Worked Problems in Binder Design: An Antibody Fv Against a Streptomyces DUF1918 Protein

The target is a DUF1918 domain-containing protein from Streptomyces, and the binder is an antibody Fv with one heavy and one light chain.
Target sequence: MTGGGSGRGEESEEEPPEVAIGSAVRDLRDGRVGDVLDVRPGLVRLRPLCGGREWEAAPDEIRPLTPREQLSARLAAANARSRHPRP
Starting binder, heavy and light chains: VH: QVQLQQSGPDVVRPGVSVKISCKGSGYSFTDFAIHWVKQSHAKSLEWIGVIDPEDGKTKYNQKFKGKAAITVDKSSSTAYLELARLTSEDSAIYYCASLMGGSETDYWGQGTSVTVSS VL: DIVLTQSPATLSVTPGDSVSLSCRASQTIDYSLHWYQQKSHESPRLLIKYASTRVSGIPSRFSGSGSGTDFTLSINSVETEDFGMYFCQQAYHLPLTFGAGTKLELK

Predicted structure:
């Protein structure tokens, strides 16, 4: 068995690090980036950075953005709001 | 331009393993998770799993645990799928894909045909 | 696992016809439903994301609708380049799952 993400018994079975309300995460299912609105056992509620419909994910379906990713994603969201203001 | 370039087709005997590569270019490799998808002869599509190239964490479809191993080499911007102890049921086309990585669309590799022949 | 049931399995049409393809989920997936086109010997191509959002570059004759468990891909005035397989895929819950596909073919 190779290390680092291999199919060994220690792979993704472990709980991911806790996510904080207000932090940004990436959803591994479809690549969406969102803000954490609420955290309950087995369930995290998320909001798109540019507005839109909220969604839910299991904690093991998401990961926190790195600081660099977060800066980039928030800048992109701010630029999108400037071009397409909400009604 | 984003590209996912996969390794060429393999014809192998039952019982051996195969390792398929998927090299990403045209974007920051660690920005998007890499998914692997199997398409069998009947055209059905099955999700195998996903790797986050930032931290190497994986999630697997339970059907493929023990069969598939997904890894990444950040220095070469390449993800890998290894399939163990092949049987004829493993004969398929295997795709890597960057599914909706916060972008406008998905990107798919060209597919790698694996044929298990006795 | 969330099962996606596509119907019909095959649609035989003449260019210019308008058609609807159905995808039904075994449980609610809200709007987390994507539609793909796959032509012979090609990789899947994303057409519609999140039930109704057409991907940039996809012709306006393609549209998606639905939420919850019942979803529809509509093609207004089918063109010859549209023949091929169409798959729905849910991204609501892991494992990601696909429907078995609808084949769109020339009558």
């Amino acid at each position: 068995m190779t290390g680092g993400g291999s199919g060994r018994g220690e792979e993704s079975e472990e709980e991911p690090p806790e996510v904080a309300i207000g932090s940004a995460v990436r959803d591994l299912r479809d690549g969406r980036v969102g803000d954490v609105l609420d955290v309950r056992p087995g369930l995290v509620r998320l909001r798109p950075l540019c507005g839109g419909r909220e969604w839910e994910a299991a904690p093991d379906e998401i990961r926190p953005l790195t600081p660099r990713e977060q800066l980039s994603a928030r800048l992109a969201a701010a630029n999108a709001r400037s071009r397409h203001p909400r009604p | 331009q984003v590209q996912l370039q996969q390794s060429g087709p393999d014809v192998v005997r039952p019982g051996v393993s195969v390792k398929i590569s998927c090299k990403g270019s045209g974007y920051s490799f660690t920005d998007f998770a890499i998914h692997w998808v199997k398409q069998s002869h009947a055209k059905s599509l099955e999700w195998i799993g996903v790797i986050d190239p930032e931290d190497g964490k994986t999630k697997y479809n339970q059907k493929f645990k023990g069969k598939a191993a997904i890894t990444v080499d950040k220095s070469s911007s390449t993800a890998y799928l290894e399939l163990a102890r092949l049987t004829s049921e493993d004969s398929a086309i295997y795709y890597c894909a960057s599914l909706m990585g916060g972008s406008e669309t998905d990107y798919w590799g060209q597919g790698t045909s694996v044929t298990v022949s006795s | 696992d969330i099962v996606l049931t596509q119907s019909p399995a095959t649609l035989s049409v003449t260019p210019g016809d308008s058609v609807s393809l159905s995808c039904r989920a075994s449980q609610t997936i809200d709007y987390s439903l994507h539609w793909y086109q796959q032509k012979s010997h090609e990789s899947p191509r994303l057409l519609i994301k999140y039930a109704s959002t057409r991907v940039s570059g996809i012709p306006s004759r393609f549209s998606g609708s639905g939420s919850g468990t019942d979803f529809t891909l509509s093609i207004n005035s089918v063109e010859t380049e549209d023949f091929g397989m169409y798959f729905c895929q849910q991204a609501y819950h892991l494992p990601l799952t696909f429907g078995a596909g609808t084949k769109l073919e020339l009558k």

Residues are numbered sequentially along each chain. The structures and outcomes here are computed, not measured: each effect comes from comparing how a structure prediction model rates the interfaces.

The site on the target is rich in charge. Arginines R26, R29, R32, R53, R63 and R68 lie among the acids D30, D60, E61 and E69, with L28 as a greasy spot. In the starting model, heavy-chain D52 pairs with target R63, heavy-chain K59 with target D60, and light-chain D30 with target R53. Light-chain Y50 hydrogen-bonds to target D30 and R32. Each variant below is compared with the baseline, meaning the best design so far.

1. Problem: Assess whether light-chain L94S, in CDR-L3, damages binding to the target. Solution: It does; predicted binding suffers, and the baseline stays. L94 packs against target R29 and E61, and its backbone hydrogen-bonds to E61. The model finds no reliable placement for S94. Serine is smaller and polar, so it probably cannot replace leucine's packing.

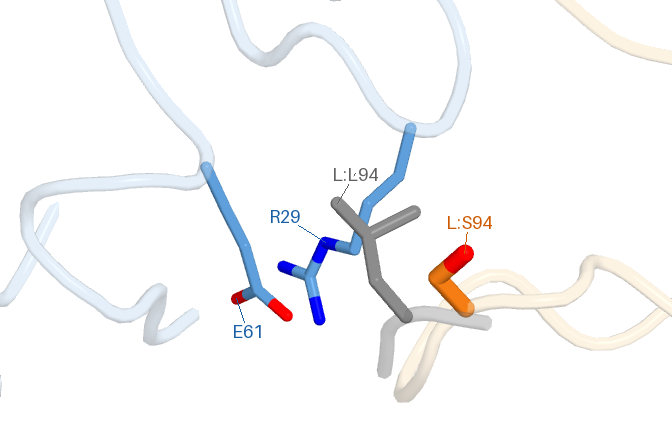
Close-up of light-chain L94S near target R29 and E61, with the old side chain gray, the new one orange and the target blue. Throughout, dashed lines are the polar contacts of just the one model drawn; the text goes by what most predictions agree on, which may be fewer bonds.

2. Problem: Which direction does the affinity for the target move with heavy-chain K59L, in CDR-H2? Solution: Downward, by prediction; the baseline is kept. K59 packs on target D60 and forms a salt bridge with it. L59 is not placed with confidence. Leucine has no charge to offer an acid, which is the likely cost.

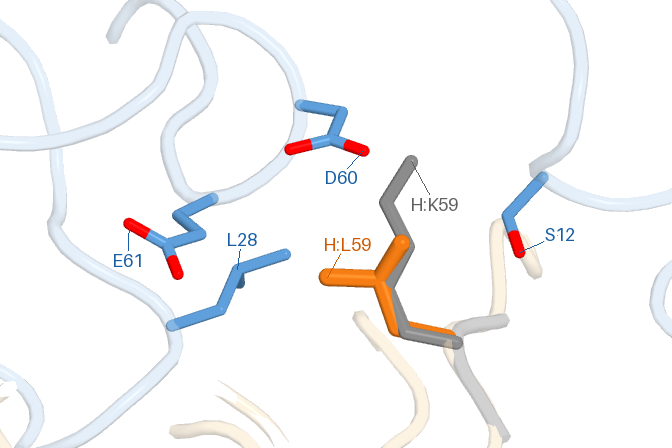
Close-up of heavy-chain K59L, laid onto the earlier design's pose, with target S12, L28, D60 and E61.

3. Problem: If heavy-chain L99S, in CDR-H3, were chosen, would the binder hold the target more firmly? Solution: No, less firmly in the model, so the edit is dropped. L99 makes only slight contact with target D30 and G31, and S99 has no dependable position. With so little contact to lose, the interface explains the result poorly; the loss of a nonpolar side chain may matter.

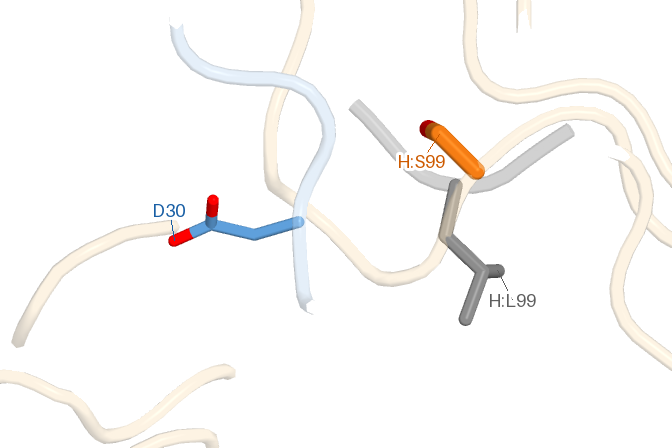
Close-up of heavy-chain L99S, laid onto the earlier design's pose, with target D30.

4. Problem: Is heavy-chain M100T, in CDR-H3, bad news for the binding of the binder? Solution: Yes, bad news as predicted, and the baseline stands. M100 packs on target D30, while its backbone hydrogen-bonds to the backbone of G31. T100 cannot be placed reliably. Threonine is shorter and more polar than methionine, so it probably covers D30 less well.

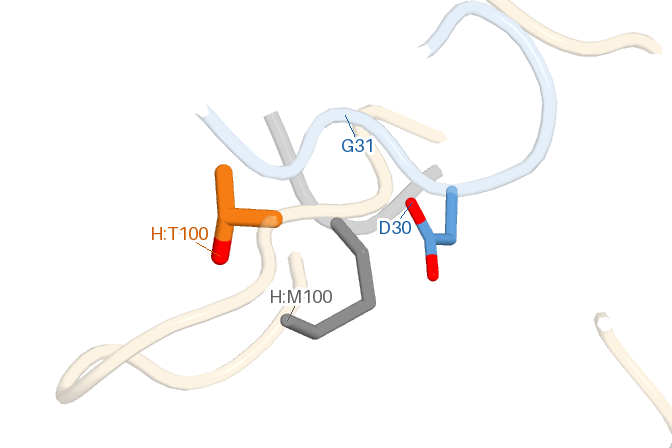
Close-up of heavy-chain M100T with target D30 and G31.

5. Problem: Does heavy-chain G102N + light-chain L96P, one edit in each CDR3, reduce binding to the target? Solution: Yes, predicted binding falls, and neither edit is kept. G102 lies at the fringe of target R26 and G31, and L96 only grazes R29. Neither replacement is placed confidently. The edits came together, so the harm cannot be assigned to either, and such light contacts do not account for it.

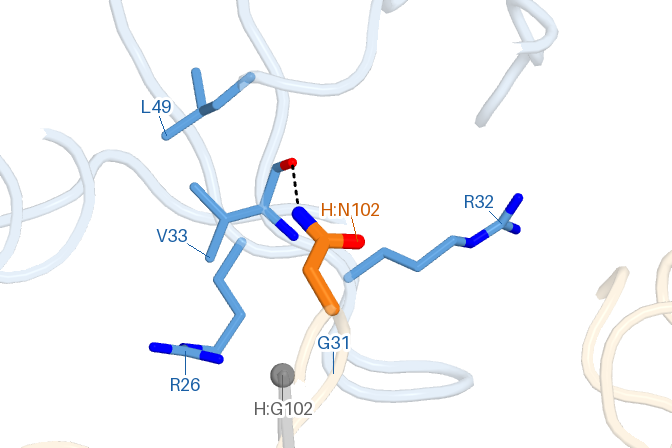
Close-up of heavy-chain G102N with target R26, G31, R32, V33 and L49.

6. Problem: Assess whether light-chain L96F, in CDR-L3, damages binding to the target. Solution: It does; the model expects weaker binding, and L96 remains. This residue has only a marginal touch on target R29, and F96 finds no trustworthy pose. Phenylalanine is bulkier than leucine, so crowding is a possible reason, though the contacts do not show it.

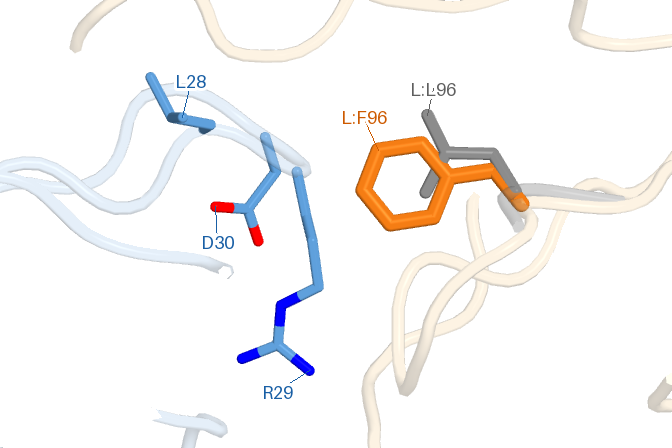
Close-up of light-chain L96F, laid onto the earlier design's pose, with target L28, R29 and D30.

7. Problem: Which way does affinity move with light-chain Y92D, in CDR-L3? Solution: Downward, according to the prediction, and the baseline is unchanged. The backbone of Y92 hydrogen-bonds to target R29. D92 has no confident placement. An acid near an arginine might look attractive, but here it replaces a large aromatic side chain, and that loss may outweigh the charge.

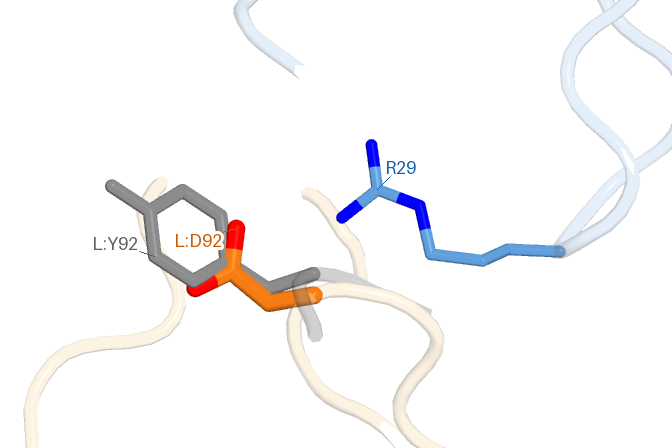
Close-up of light-chain Y92D with target R29.

8. Problem: With heavy-chain L99P, in CDR-H3, would the binder hold the target more firmly? Solution: Yes, more firmly by prediction, and this variant becomes the new baseline. L99 hardly met target D30 and G31; P99 packs on D30. The pose also shifts: heavy-chain D31 gains a backbone hydrogen bond to target R63 and packing on E69, and heavy-chain F32 packs on R26, while light-chain A91 loses its packing on D30. Proline stays nonpolar, unlike the serine tried here earlier, which may help.

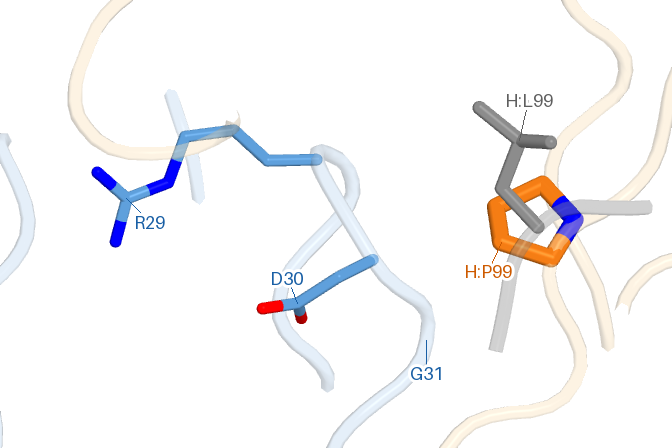
Close-up of heavy-chain L99P with target R29, D30 and G31.

9. Problem: Is light-chain L94M, in CDR-L3, bad news for the binding of the binder? Solution: No, it is good news: the predicted gain is large, and M94 is carried forward. Like L94, M94 packs on target R29 and E61, though the backbone hydrogen bond to E61 is no longer seen. Methionine keeps the nonpolar bulk that serine lacked, but the contacts do not explain so large a gain.

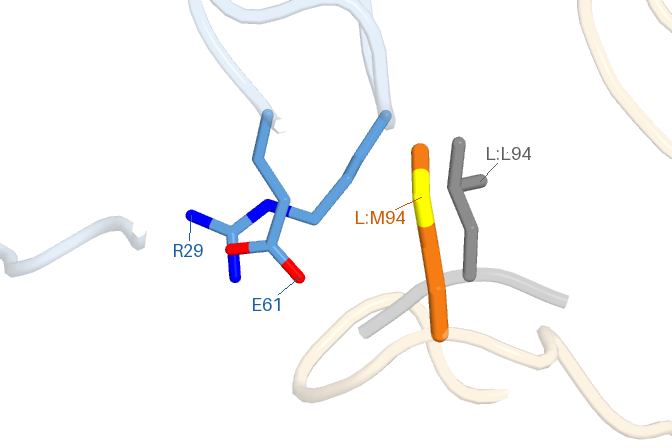
Close-up of light-chain L94M with target R29 and E61.

10. Problem: Does heavy-chain K59R, in CDR-H2, reduce binding to the target? Solution: No, predicted binding holds, and with no gain the baseline keeps K59. K59 packs on target D60 and pairs with its charge. R59 still packs there, but its side chain hydrogen-bonds to the backbone of D60 instead, and the pose shifts. Both residues are positive, which probably suits the acid, whereas uncharged leucine fared worse.

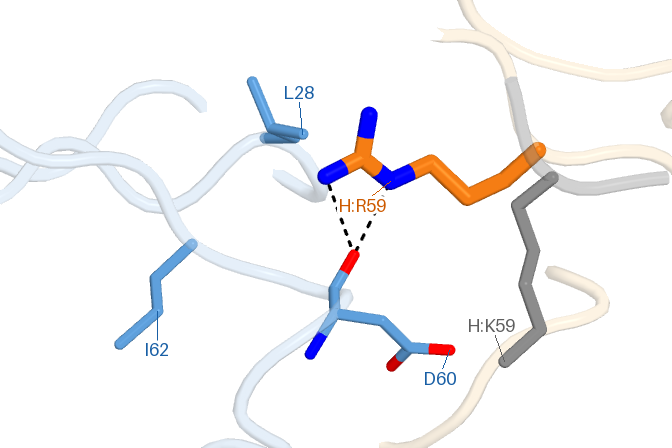
Close-up of heavy-chain K59R with target L28, D60 and I62.

11. Problem: Assess whether light-chain Y31W, in CDR-L1, damages binding to the target. Solution: It doesn't; binding is predicted to be stable, and the baseline keeps Y31. Tyrosine and tryptophan both pack on target R53, and one aromatic plausibly stands in for the other. The neighboring light-chain D30 loses its salt bridge with R53, yet the overall prediction barely moves.

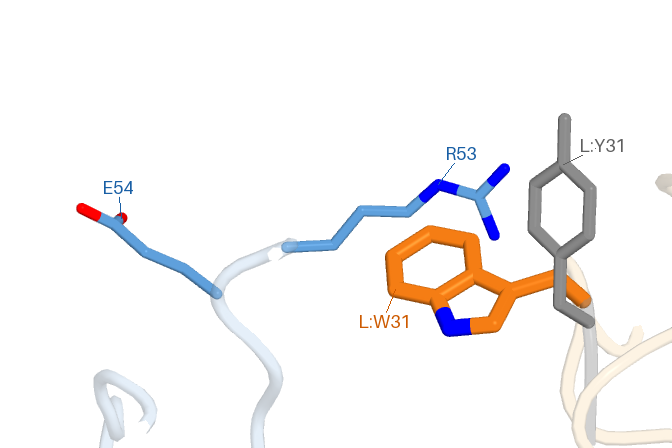
Close-up of light-chain Y31W with target R53 and E54.

12. Problem: Which direction does the affinity move with heavy-chain G101A + light-chain S32G, in CDR-H3 and CDR-L1? Solution: Sharply downward in the model, so both edits are discarded. The backbone of G101 hydrogen-bonds to the backbone of target D30; A101 packs on G31 and R32 instead. S32 only brushes R32, and G32 has no lasting contact. The pose shifts, and heavy-chain S28 loses its hydrogen bond to R68 while heavy-chain D31 loses contacts with R63 and E69. The pair shares the blame, though the lost bond to D30 is a plausible part of it.

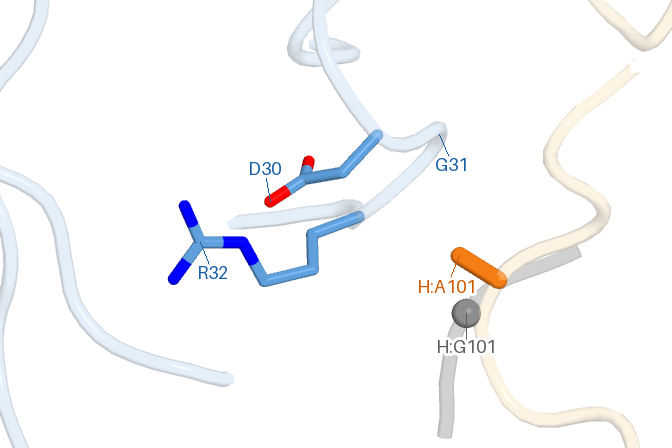
Close-up of heavy-chain G101A with target D30, G31 and R32.

13. Problem: Would heavy-chain D52E, in CDR-H2, make the binder hold the target more firmly? Solution: No, less firmly as computed, and D52 stays. D52 packs on target L28 and R63 and forms a salt bridge with R63. E52 keeps the salt bridge and the packing on R63 but loses L28. The charge is the same, so glutamate's extra length is the likely problem.

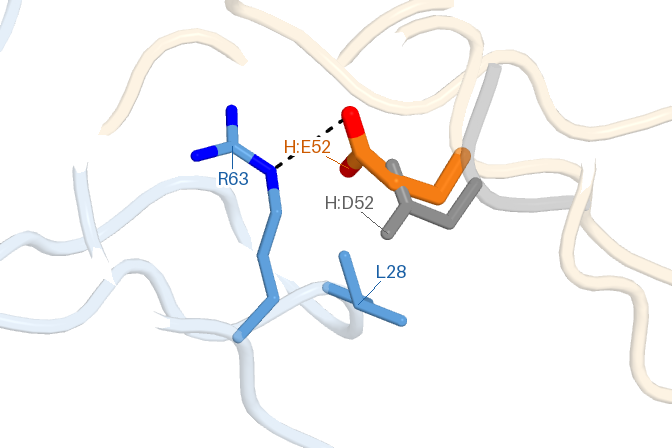
Close-up of heavy-chain D52E with target L28 and R63.

14. Problem: Is heavy-chain A33Y + G101Y, in CDR-H1 and CDR-H3, bad news for the binding of the binder? Solution: Yes, very bad news by prediction, and the baseline survives. A33 packs on target L28, and the backbone of G101 bonds to that of D30. Neither tyrosine is placed confidently. Both edits swap a tiny residue for a large one, so crowding is a reasonable guess, but the two effects cannot be separated.

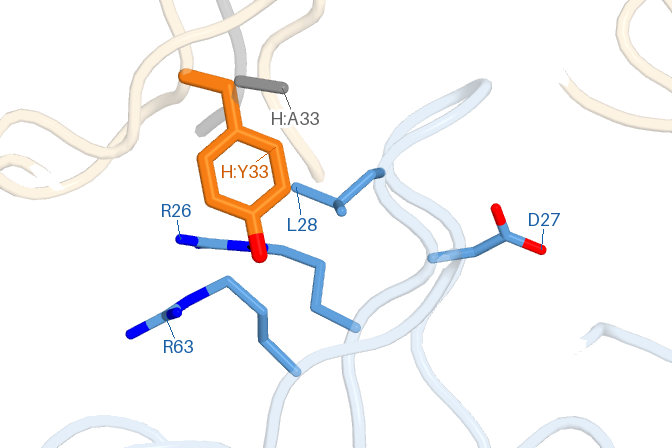
Close-up of heavy-chain A33Y with target R26, D27, L28 and R63.

15. Problem: Does heavy-chain D31L, in CDR-H1, reduce binding to the target? Solution: Yes, it is predicted to, and D31 is retained. D31 forms a salt bridge with target R68, though its negative charge also sits close to that of E69. L31 keeps the backbone hydrogen bonds to R26 and R63 and the packing on E69, but not the salt bridge; heavy-chain S28 also loses its bond to R68. Losing the attraction to R68 probably costs more than easing the repulsion from E69 returns.

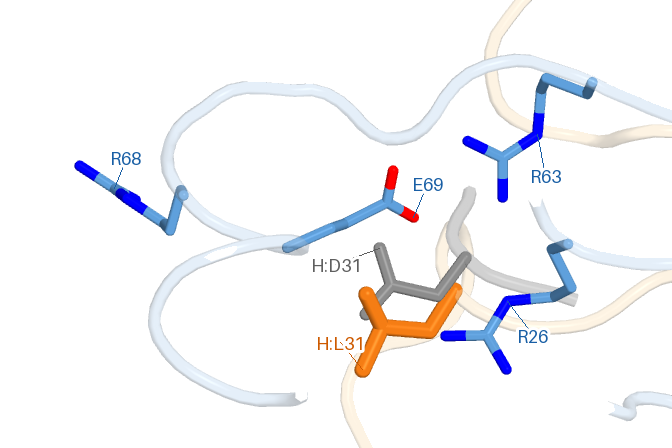
Close-up of heavy-chain D31L with target R26, R63, R68 and E69.

16. Problem: Assess whether heavy-chain S28I + light-chain A91L, in CDR-H1 and CDR-L3, damages binding to the target. Solution: It doesn't; predicted binding improves, and the variant becomes the baseline. S28 hydrogen-bonds to target R68, whereas I28 packs on it. A91 scarcely reaches R29; L91 packs on R29 and D30, and its backbone hydrogen-bonds to R29. Both new side chains are larger and nonpolar, which may add packing, but the credit cannot be divided.

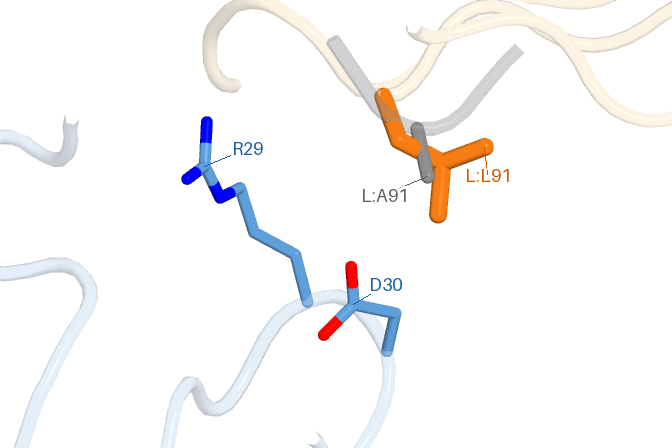
Close-up of light-chain A91L with target R29 and D30.

17. Problem: Which way does affinity move with heavy-chain H35A + G101T, in CDR-H1 and CDR-H3? Solution: Far downward, the model predicts, and the baseline remains. The side chain of H35 hydrogen-bonds to the backbone of target L28 and packs on R29; A35 has no lasting contact. T101 bonds to the backbone of D30 through its side chain, in place of G101's backbone bond. The pose shifts. Alanine's small, nonpolar side chain cannot replace histidine's bond, a likely contributor, but the two edits are not isolated.

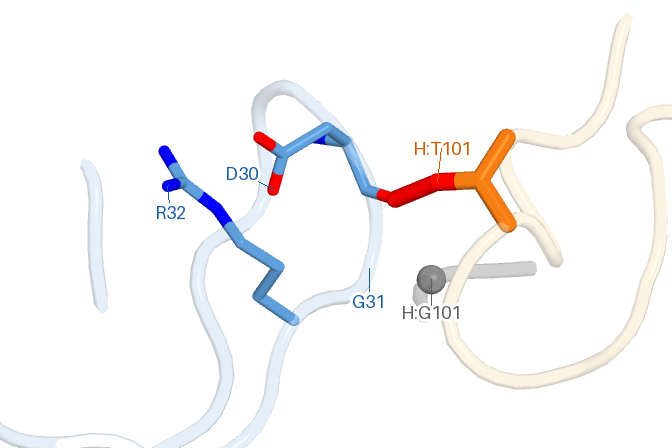
Close-up of heavy-chain G101T with target D30, G31 and R32.

The best design overall is the variant from problem 16. It carries heavy-chain S28I and L99P with light-chain A91L and L94M, and is predicted to bind far better than the start.
Final binder, heavy and light chains: VH: QVQLQQSGPDVVRPGVSVKISCKGSGYIFTDFAIHWVKQSHAKSLEWIGVIDPEDGKTKYNQKFKGKAAITVDKSSSTAYLELARLTSEDSAIYYCASPMGGSETDYWGQGTSVTVSS VL: DIVLTQSPATLSVTPGDSVSLSCRASQTIDYSLHWYQQKSHESPRLLIKYASTRVSGIPSRFSGSGSGTDFTLSINSVETEDFGMYFCQQLYHMPLTFGAGTKLELK

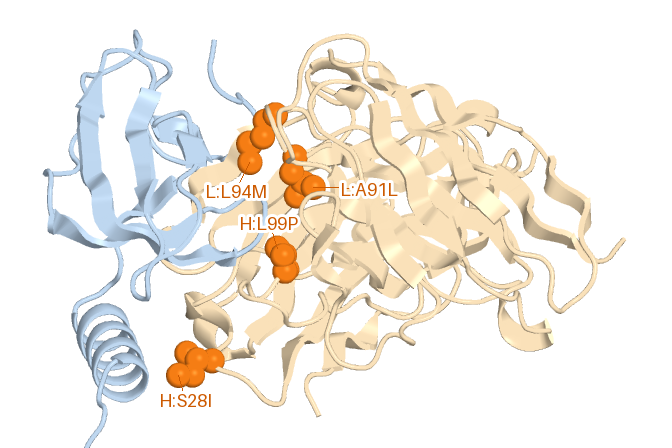
The whole final complex, target pale blue and binder pale orange, with the side chains that differ from the start as orange spheres.

What does this target want from a binder? The predictions favor matching its charges. Heavy-chain position 59 wants a positive side chain for target D60, lysine or arginine alike. Heavy-chain D52 should stay aspartate, since the longer glutamate does worse even with its salt bridge to R63 intact, and heavy-chain D31 should keep its acid for R68.

Around target R29, D30 and E61, the predictions favor nonpolar side chains of the right size. Light-chain position 94 wants methionine over leucine, and not serine. Heavy-chain position 99 favors proline, again not serine, and heavy-chain M100 is better than threonine. Light-chain L96 is best left alone, as is Y92, where aspartate fails. Light-chain position 31 accepts either tyrosine or tryptophan against R53.

Some lessons stay tentative because edits came together. Isoleucine at heavy-chain 28 and leucine at light-chain 91 help as a pair. Every variant that replaces heavy-chain G101 does far worse, but always with a second edit, so keeping that glycine, along with A33 and H35, is prudent rather than proven.